# Reading an antibody interface on an Spx/MgsR protein

Our target is an Spx/MgsR family RNA polymerase-binding regulatory protein from Sphingobacteriaceae: MKAKIFGIPNCNSVKKARTWLKDNNIEEDFHDFKKMGIDREHLKKWTAEFGWESVLNRKGTTWRNLDQTVKDKVVDEDSAINLMLENTSAIKRPVVESKKGNTIGYDESIFETTYL

We start from this antibody Fv, numbered sequentially along each chain: VH: EVKLHQSGAELVNPGASVKISCKAPGYDDDDQRVEWVKQRPGHGLEWIGEIDLSDGKTNYNEKFKDKATFTADTSSNTAYMQLSSLTSDDSAVYYCAKIRDLYWGQGTTVTVSS VL: DIELTQSPSSMYASLGERVTITCKASQDVSNRLNWFQQKPGKSPKTLIYHADKLVDGVPSRFSGSGSGQDYSLIISSLEFEDMGIYYCLQDKKVPWTFGGGTKLELK

Computed backbone of the complex, before any changes:
């Protein structure tokens, strides 16, 4: 089985997820948000599956440092996707995709039940 | 609670260089930028610049571009600042900070002997 | 560079007194104005970010106000542990710049 993992490489949750995948002999292909950005189709898929409120990280520094007028415009899936296209650091990480399922964030027990 | 840990005090000769480290413990901040700040009595606080640990990109205050050099070790979440060609004007407390995350290091005192 | 002018440079106040410290920017900083406290021998501690947003764990007697070029830090009822030096910082435009500080001492 091969997984695709999306995130920022030195983020602690991403490191934990990549280590877990490697320790469980799961091949992974890493998508670095800062180098590669993200397209609307991936964000639409993730927001449809998890809800935009779960995909958009509003508890982090990227969100906190946005102008309030920008934050006030985020009221639905489309506005959240538009913000995340322009601010990939606001996407909750890691996102992991595989044929066995998708996850958002790192949780060891969720990874065990999903990918093992 | 100390989120950033800086290397210890330095006593150095004029003309020398010094390298200060700033280690962040592992945590899930989405912002990977570390700021450097100089504090001297009578001169207040000065922003030296910043380095992004995720890609090594730097942004220097023009005043310090020929004095300070930032580097990073992304595997250990450690930022470094090297100060070169030291003079008495470089004697100060130097902070690393994640100002956007509201954290400051404990400071590193550099004393350039006269 | 954006210059920040703090007033007063130092002051004495009594316990329970309302204290106001001001920070004037040389140009609009669009509420990108932060306040921090520094006690002797200690690193700075951020109190207020984005002009009026209180950092979690900071006592509610601290508040910030202002817009454009004119900002204030307010301590509604001064307590003994509030002694120290208070600084403003703008993060609107690089290079980021600090106010000159306000030393707050108890009478």
């Amino acid at each position: 089985m091969k997984a695709k993992i999306f995130g920022i490489p030195n983020c602690n949750s991403v490191k934990k997820a990549r280590t877990w995948l490697k320790d469980n002999n799961i091949e992974e292909d890493f998508h670095d948000f800062k180098k590669m950005g993200i397209d609307r189709e991936h964000l639409k898929k993730w927001t449809a599956e998890f809800g935009w409120e779960s995909v958009l990280n509003r508890k982090g520094t990227t969100w906190r440092n946005l102008d309030q007028t920008v934050k006030d415009k985020v009221v639905d899936e489309d506005s959240a996707i538009n913000l995340m296209l322009e601010n990939t650091s606001a996407i909750k990480r890691p996102v992991v995709e595989s044929k066995k399922g998708n996850t958002i964030g790192y949780d060891e027990s969720i990874f065990e039940t999903t990918y093992l | 609670e100390v989120k950033l840990h800086q290397s210890g005090a330095e006593l150095v000769n004029p003309g020398a260089s010094v390298k200060i480290s700033c280690k962040a413990p592992g945590y899930d901040d989405d912002d990977q930028r570390v700021e450097w700040v100089k504090q001297r009595p009578g001169h207040g606080l000065e922003w030296i610049g910043e380095i992004d640990l995720s890609d090594g990109k730097t942004n220097y205050n023009e005043k310090f571009k020929d004095k300070a050099t930032f580097t990073a070790d992304t595997s250990s979440n450690t930022a470094y600042m090297q100060l070169s060609s030291l003079t008495s004007d470089d004697s100060a407390v130097y902070y690393c900070a994640k100002i956007r995350d509201l954290y400051w290091g404990q400071g590193t005192t550099v004393t350039v002997s006269s | 560079d954006i210059e920040l002018t703090q007033s007063p440079s130092s002051m004495y106040a009594s316990l329970g007194e309302r204290v106001t410290i001001t920070c004037k920017a040389s140009q609009d900083v669009s509420n990108r104005l932060n306040w921090f406290q520094q006690k002797p021998g200690k690193s700075p501690k951020t109190l207020i970010y984005h002009a009026d947003k209180l950092v979690d764990g900071v006592p509610s007697r601290f508040s910030g106000s202002g817009s454009g070029q004119d900002y204030s830090l307010i301590i509604s009822s001064l307590e003994f542990e509030d002694m120290g030096i208070y600084y403003c910082l703008q993060d609107k435009k690089v290079p980021w710049t600090f106010g000159g500080g306000t030393k707050l001492e108890l009478k």

Antibody residues always carry VH or VL; all others are the target's. The site spans Ile8 to Ser13, Lys34, the stretch from Asn57 to Gln68, and Ser89, Ala90 and Arg93. Nothing here is assayed: a model predicts every structure and every effect on binding.

## Around Thr61 and Arg64

We begin with VH Asp30 to Leu and VH Asp101 to Glu. The former hydrogen-bonds to Thr61 and Thr62; the latter bonds to Thr61 and salt-bridges Arg64. The calculation strongly disfavors this variant. No reliable pose emerges, perhaps because leucine cannot make aspartate's side-chain bonds.

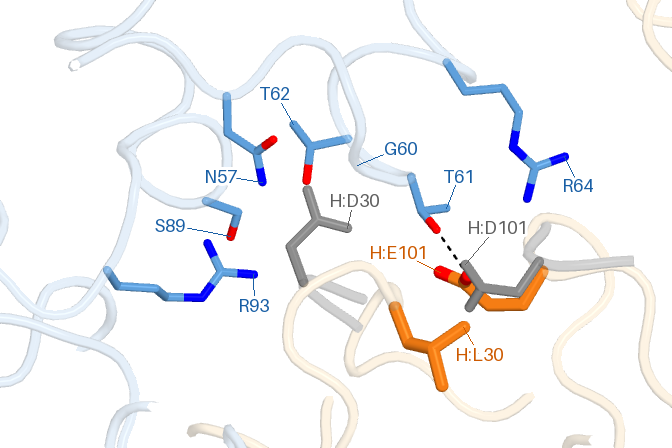
VH Asp30 to Leu and VH Asp101 to Glu near Thr61, Thr62 and Arg64, with old side chains gray, new ones orange and target residues blue. Each close-up shows one of several predicted models, with close polar atoms joined by dashes; the text goes by what most predictions agree on, which may be fewer bonds.

Next comes VH Leu102 to Phe, where leucine has no steady contact. This is predicted to strengthen binding greatly, and becomes the best design so far. The ring lies against Arg64, and VL Arg32 gains a hydrogen bond to Asn65. An aromatic face plausibly suits arginine's flat, charged end.

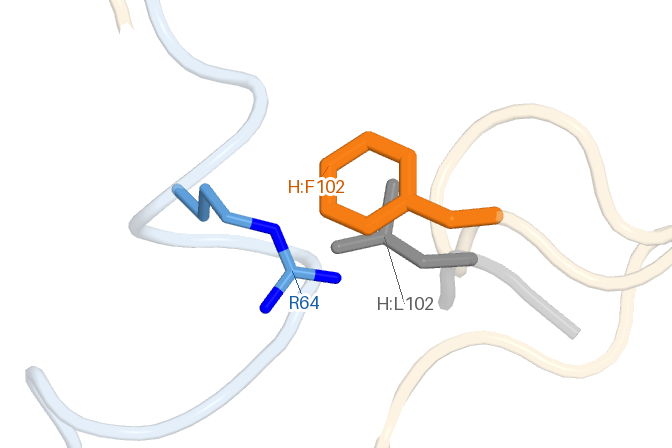
VH Leu102 to Phe beside Arg64.

Now take VH Asp101 to Asn, at the Thr61 and Arg64 contact, with VL Val29 to Ile, off the interface. The calculation favors the pair, and both carry forward. Asparagine keeps the Thr61 bond without the salt bridge, while VH Asp28 pairs with Arg93 and VH Asp29 trades Arg93 for Thr61. Neither replacement can claim sole credit.

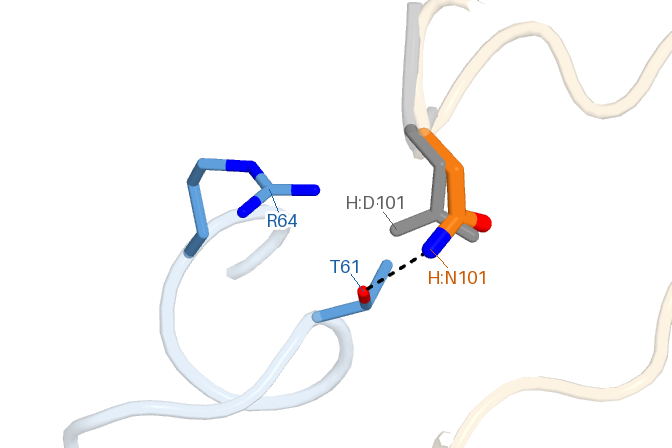
VH Asp101 to Asn beside Thr61 and Arg64.

## CDR-H1 and its neighbors

Consider VH Asp30 to Tyr, VL Arg32 to Tyr and VL His50 to Ser. The originals bond to Thr61 and Thr62, engage Asn65 and Asp67, and touch Asn65, respectively. Binding is predicted to weaken sharply. The placement becomes uncertain, possibly because polar anchors disappear from both chains.

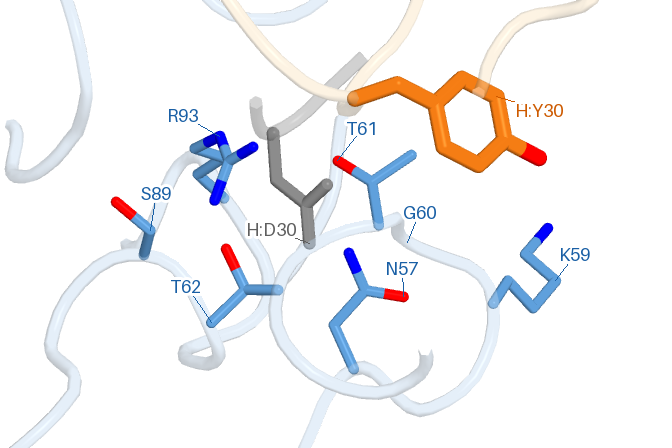
VH Asp30 to Tyr near Gly60, Thr61 and Thr62.

VH Asp30 to Ser and VH Phe102 to Glu alter the threonine bonds and the packing against Arg64. Together they are heavily disfavored by the calculation. With no dependable pose, we cannot tell whether glutamate reaches the arginine.

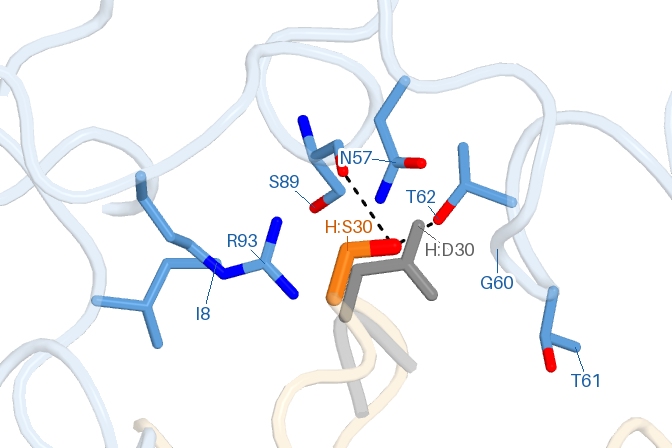
VH Asp30 to Ser near Thr61, Thr62 and Ser89.

Then we have VH Tyr27 to Val, VH Asp31 to Ser and VH Asp55 to Ser. The originals graze Asn12, rest on Thr61 and graze Lys34, respectively. Predicted binding weakens greatly, and no convincing pose forms. Such light contacts hardly explain this, though losing two negative charges may matter.

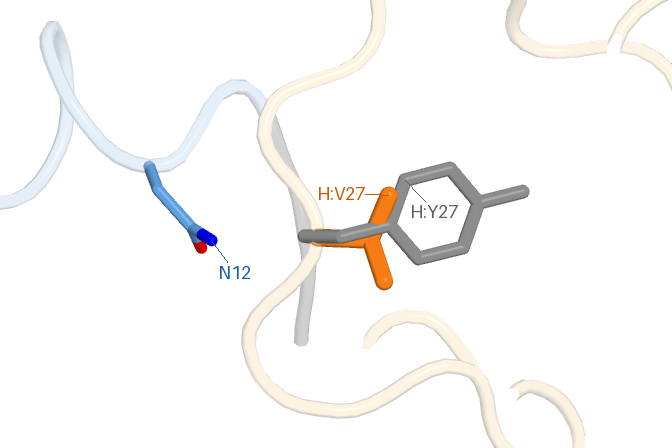
VH Tyr27 to Val beside Asn12.

What about VH Asp30 to Asn alone, at the bonds to Thr61 and Thr62? The calculation disfavors it. Asparagine leaves both threonines for Ile8, Ser89 and Arg93. Since its shape is so similar, the threonines' hydrogen-bond donors probably prefer a charged acceptor.

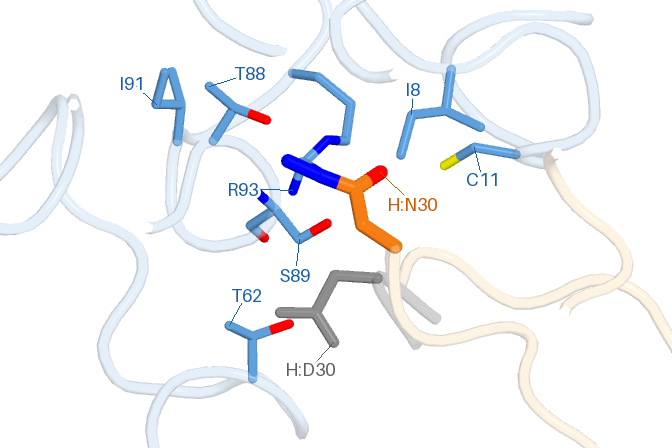
VH Asp30 to Asn near Ile8, Thr62, Ser89 and Arg93.

Next door, VH Asp29 to Glu lengthens a side chain bonded to Thr61. This is predicted to weaken binding. Only a backbone bond to Arg93 holds the glutamate, and VH Asp28 loses its Arg93 salt bridge. The charge is unchanged, so length probably matters.

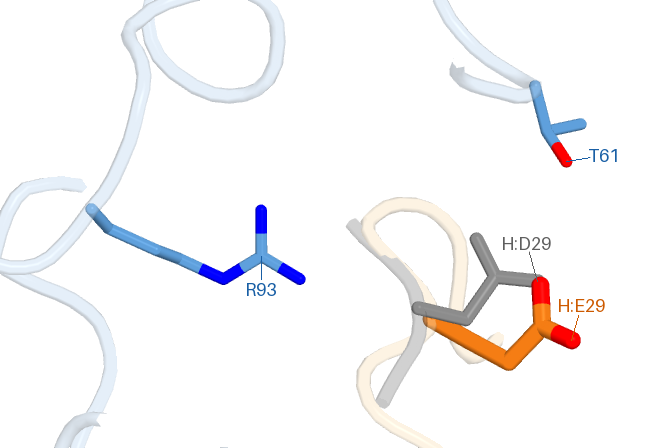
VH Asp29 to Glu near Thr61 and Arg93.

## The Ile8 to Ser13 segment and Lys34

Here we combine VH Tyr27 to Gln, VH Ser54 to Asp and VL Val94 to Leu. Tyrosine brushes Asn12, serine brushes Ile8, Asn10 and Lys34, and valine has no steady contact. The calculation favors the trio, giving a new best design so far. VH Asp54 settles against Ile8 and Lys34, the other two add no contacts, and VH Asp28 releases Arg93. An acid beside lysine may help, but its effect is not isolated.

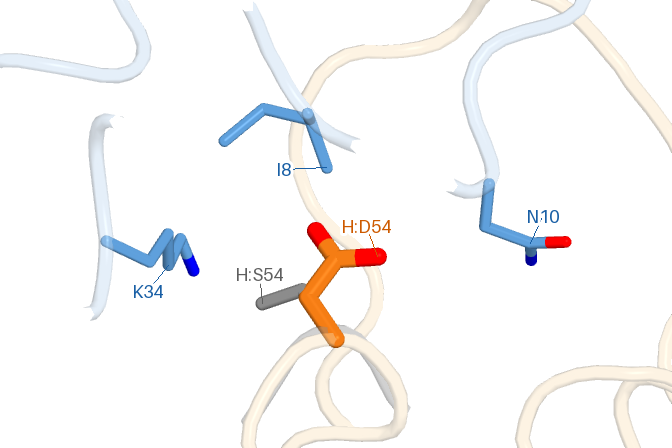
VH Ser54 to Asp near Ile8, Asn10 and Lys34.

VH Asp30 to Asn returns, with VH Asp54 to Glu and VH Asp55 to Glu, changing the threonine contact and two acids near Lys34. A large weakening is predicted, with no trustworthy pose. The longer acids may compound the asparagine's cost.

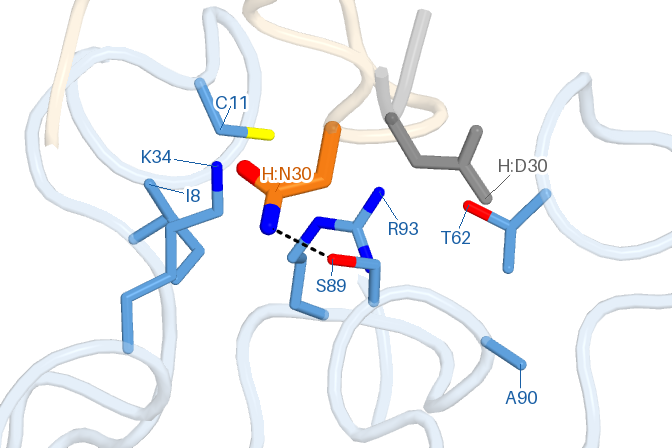
VH Asp30 to Asn with Ile8, Thr62, Ser89 and Arg93.

Two reversals, VH Gln27 to Tyr and VH Asn101 to Asp, accompany VH Asp28 to Asn. The outgoing residues skim Asn12, bond to Thr61 and bond to Ser13's backbone, respectively. The variant is disfavored by the calculation. Tyrosine packs along Asn10 to Asn12 and the Arg64 salt bridge returns, but VH Asn28 leaves Ser13 for Thr61. That lost anchor may outweigh the gains.

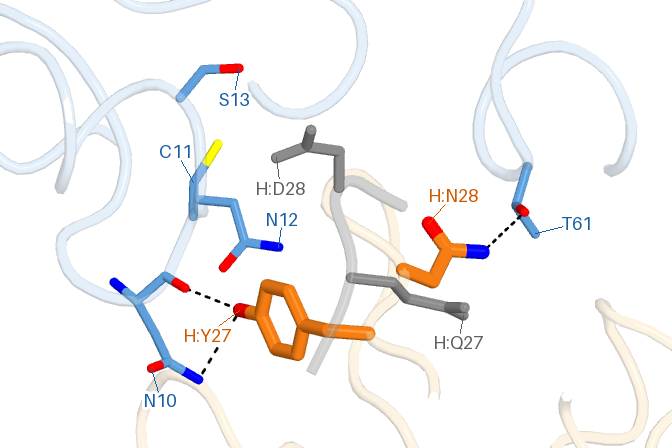
VH Gln27 to Tyr and VH Asp28 to Asn near Asn12, Ser13 and Thr61.

## Along the Thr61 face

VH Asp29 to Glu and VH Asp31 to His change one residue bonded to Thr61 and another resting on it. The pair is predicted to weaken binding substantially. Histidine keeps its contact, but glutamate again turns to Arg93, and VL Arg32 loses one Asn65 bond. Removing the charge at VH position 31 may add to the penalty.

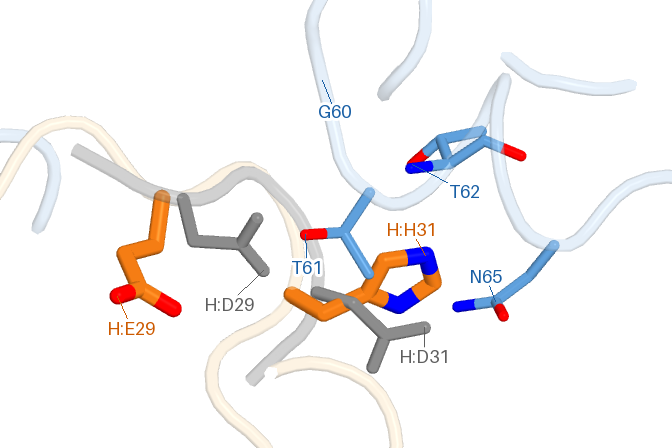
VH Asp29 to Glu and VH Asp31 to His near Thr61 and Thr62.

Now consider VH Asp28 to Ser, VH Asp29 to Asn and VL Tyr49 to Glu, whose originals contact Ser13, Thr61 and Arg64, respectively. The calculation strongly disfavors them. Glutamate does salt-bridge Arg64, but both VH positions lose their hydrogen bonds. One new ion pair apparently cannot compensate.

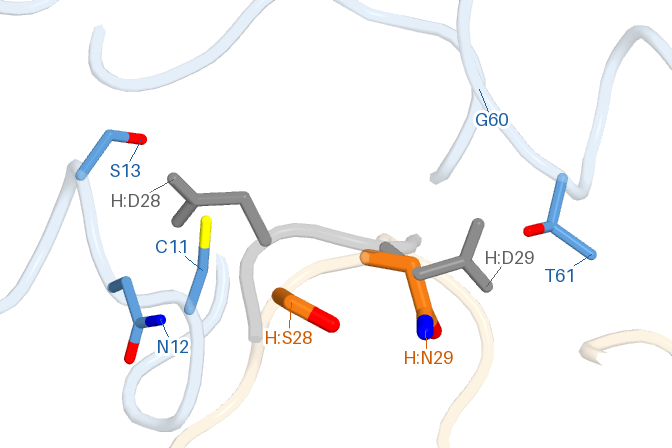
VH Asp28 to Ser and VH Asp29 to Asn near Ser13 and Thr61.

VH Gln32 to Asn and VH Val34 to Met involve residues with no steady contact in the best design so far. Predicted binding is essentially unchanged, and neither is kept. Asparagine only grazes Asn10 and methionine stays clear, which probably explains the indifference.

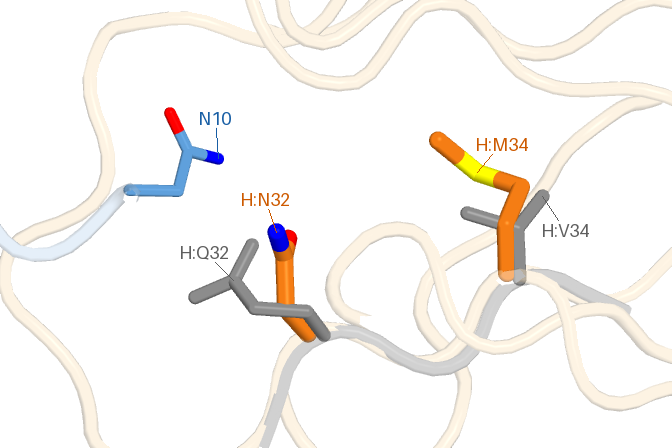
VH Gln32 to Asn and VH Val34 to Met, with Asn10.

## Across the site, from Lys34 to Asp67

Take VH Asp31 to Ser, VH Phe102 to Pro and VL Arg32 to Ser. The originals touch Thr61, cover Arg64, and bond to Asn65 and Asp67, respectively. This variant is heavily disfavored by the calculation and lacks a credible pose. Smaller side chains probably cannot span those contacts.

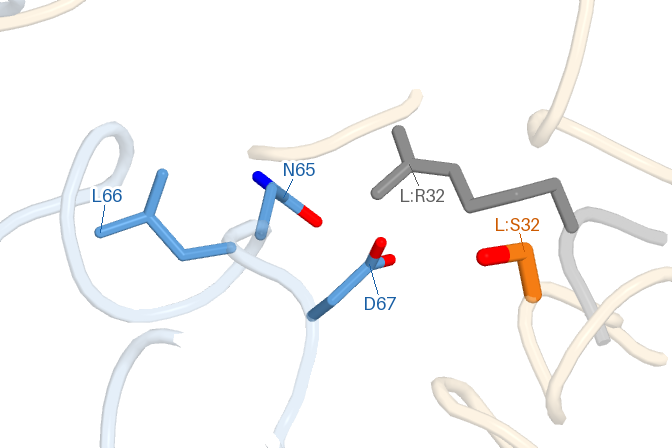
VL Arg32 to Ser near Asn65, Leu66 and Asp67.

With VH Asp28 to Ser and VH Asp29 to Ser, we revisit the bonds to Ser13 and Thr61. Binding is predicted to weaken. VH Ser28 loses steady contact, while VH Ser29 keeps one of two Thr61 bonds. Neutral hydroxyls seem only partial substitutes for carboxylates.

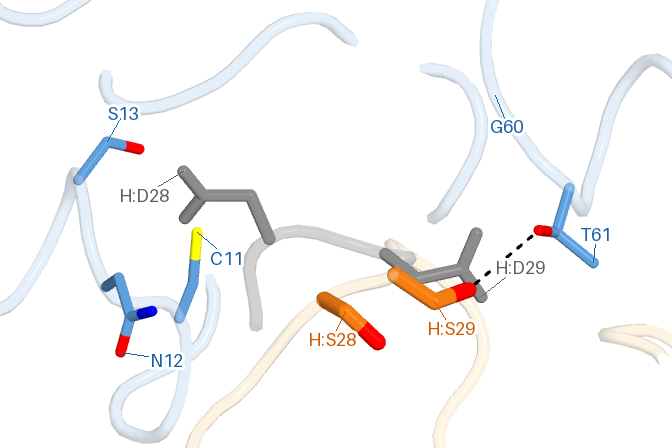
VH Asp28 to Ser and VH Asp29 to Ser near Ser13 and Thr61.

VH Asp29 to Asn, at Thr61, joins VH Asp54 to Glu, at Ile8 and Lys34. The calculation disfavors this by a wide margin. Asparagine abandons Thr61, while glutamate keeps its packing but approaches the target's Asp32. Lost bonds and charge repulsion may both contribute.

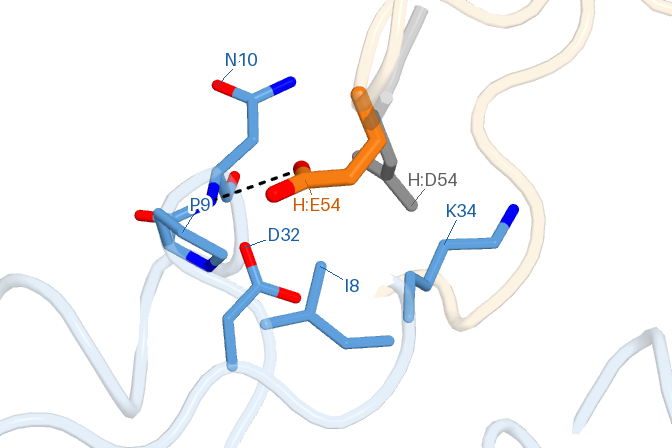
VH Asp54 to Glu near Ile8, Asp32 and Lys34.

VH Asp30 to Ser, VH Asp31 to Asn and VL Tyr49 to Lys alter two threonine contacts and the packing on Arg64. They are predicted to weaken binding severely, leaving no reliable pose. Removing two acids while placing lysine near arginine could account for it.

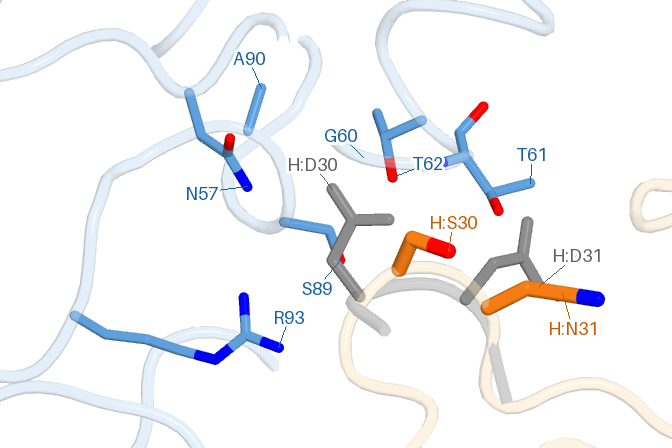
VH Asp30 to Ser and VH Asp31 to Asn, overlaid on the earlier pose near Thr61 and Thr62.

## What the target wants

The overall best carries Gln27, Asp54, Asn101 and Phe102 in VH, and Ile29 and Leu94 in VL: VH: EVKLHQSGAELVNPGASVKISCKAPGQDDDDQRVEWVKQRPGHGLEWIGEIDLDDGKTNYNEKFKDKATFTADTSSNTAYMQLSSLTSDDSAVYYCAKIRNFYWGQGTTVTVSS VL: DIELTQSPSSMYASLGERVTITCKASQDISNRLNWFQQKPGKSPKTLIYHADKLVDGVPSRFSGSGSGQDYSLIISSLEFEDMGIYYCLQDKKLPWTFGGGTKLELK

It is predicted to bind far more strongly than the start, with moderate confidence in its interface.

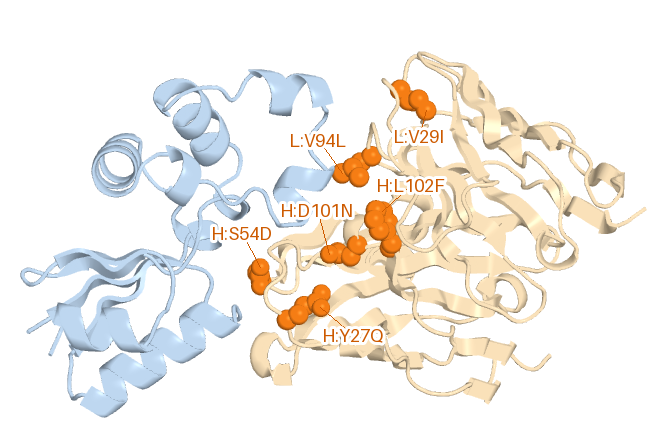
The final complex, target pale blue and binder pale orange, with changed side chains as orange spheres.

The predictions favor short acids in CDR-H1. The clearest cases are VH Asp29 and VH Asp30, bonding to Thr61 and Thr62; evidence for VH Asp28 at Ser13 and VH Asp31 at Thr61 comes only from combined replacements. They also favor an aromatic ring at VH position 102 against Arg64, while a neutral hydrogen-bonding residue suffices at VH position 101.

Around this core, the favored design keeps VL Tyr49 on Arg64, VL Arg32 and VL His50 on Asn65, the VL Arg32 salt bridge to Asp67, and VH Asp52 and VH Asp54 beside Lys34. The calculations argue against neutralizing or lengthening the CDR-H1 aspartates, extending an acid toward the target's Asp32, or trading established hydrogen bonds for an Arg64 salt bridge.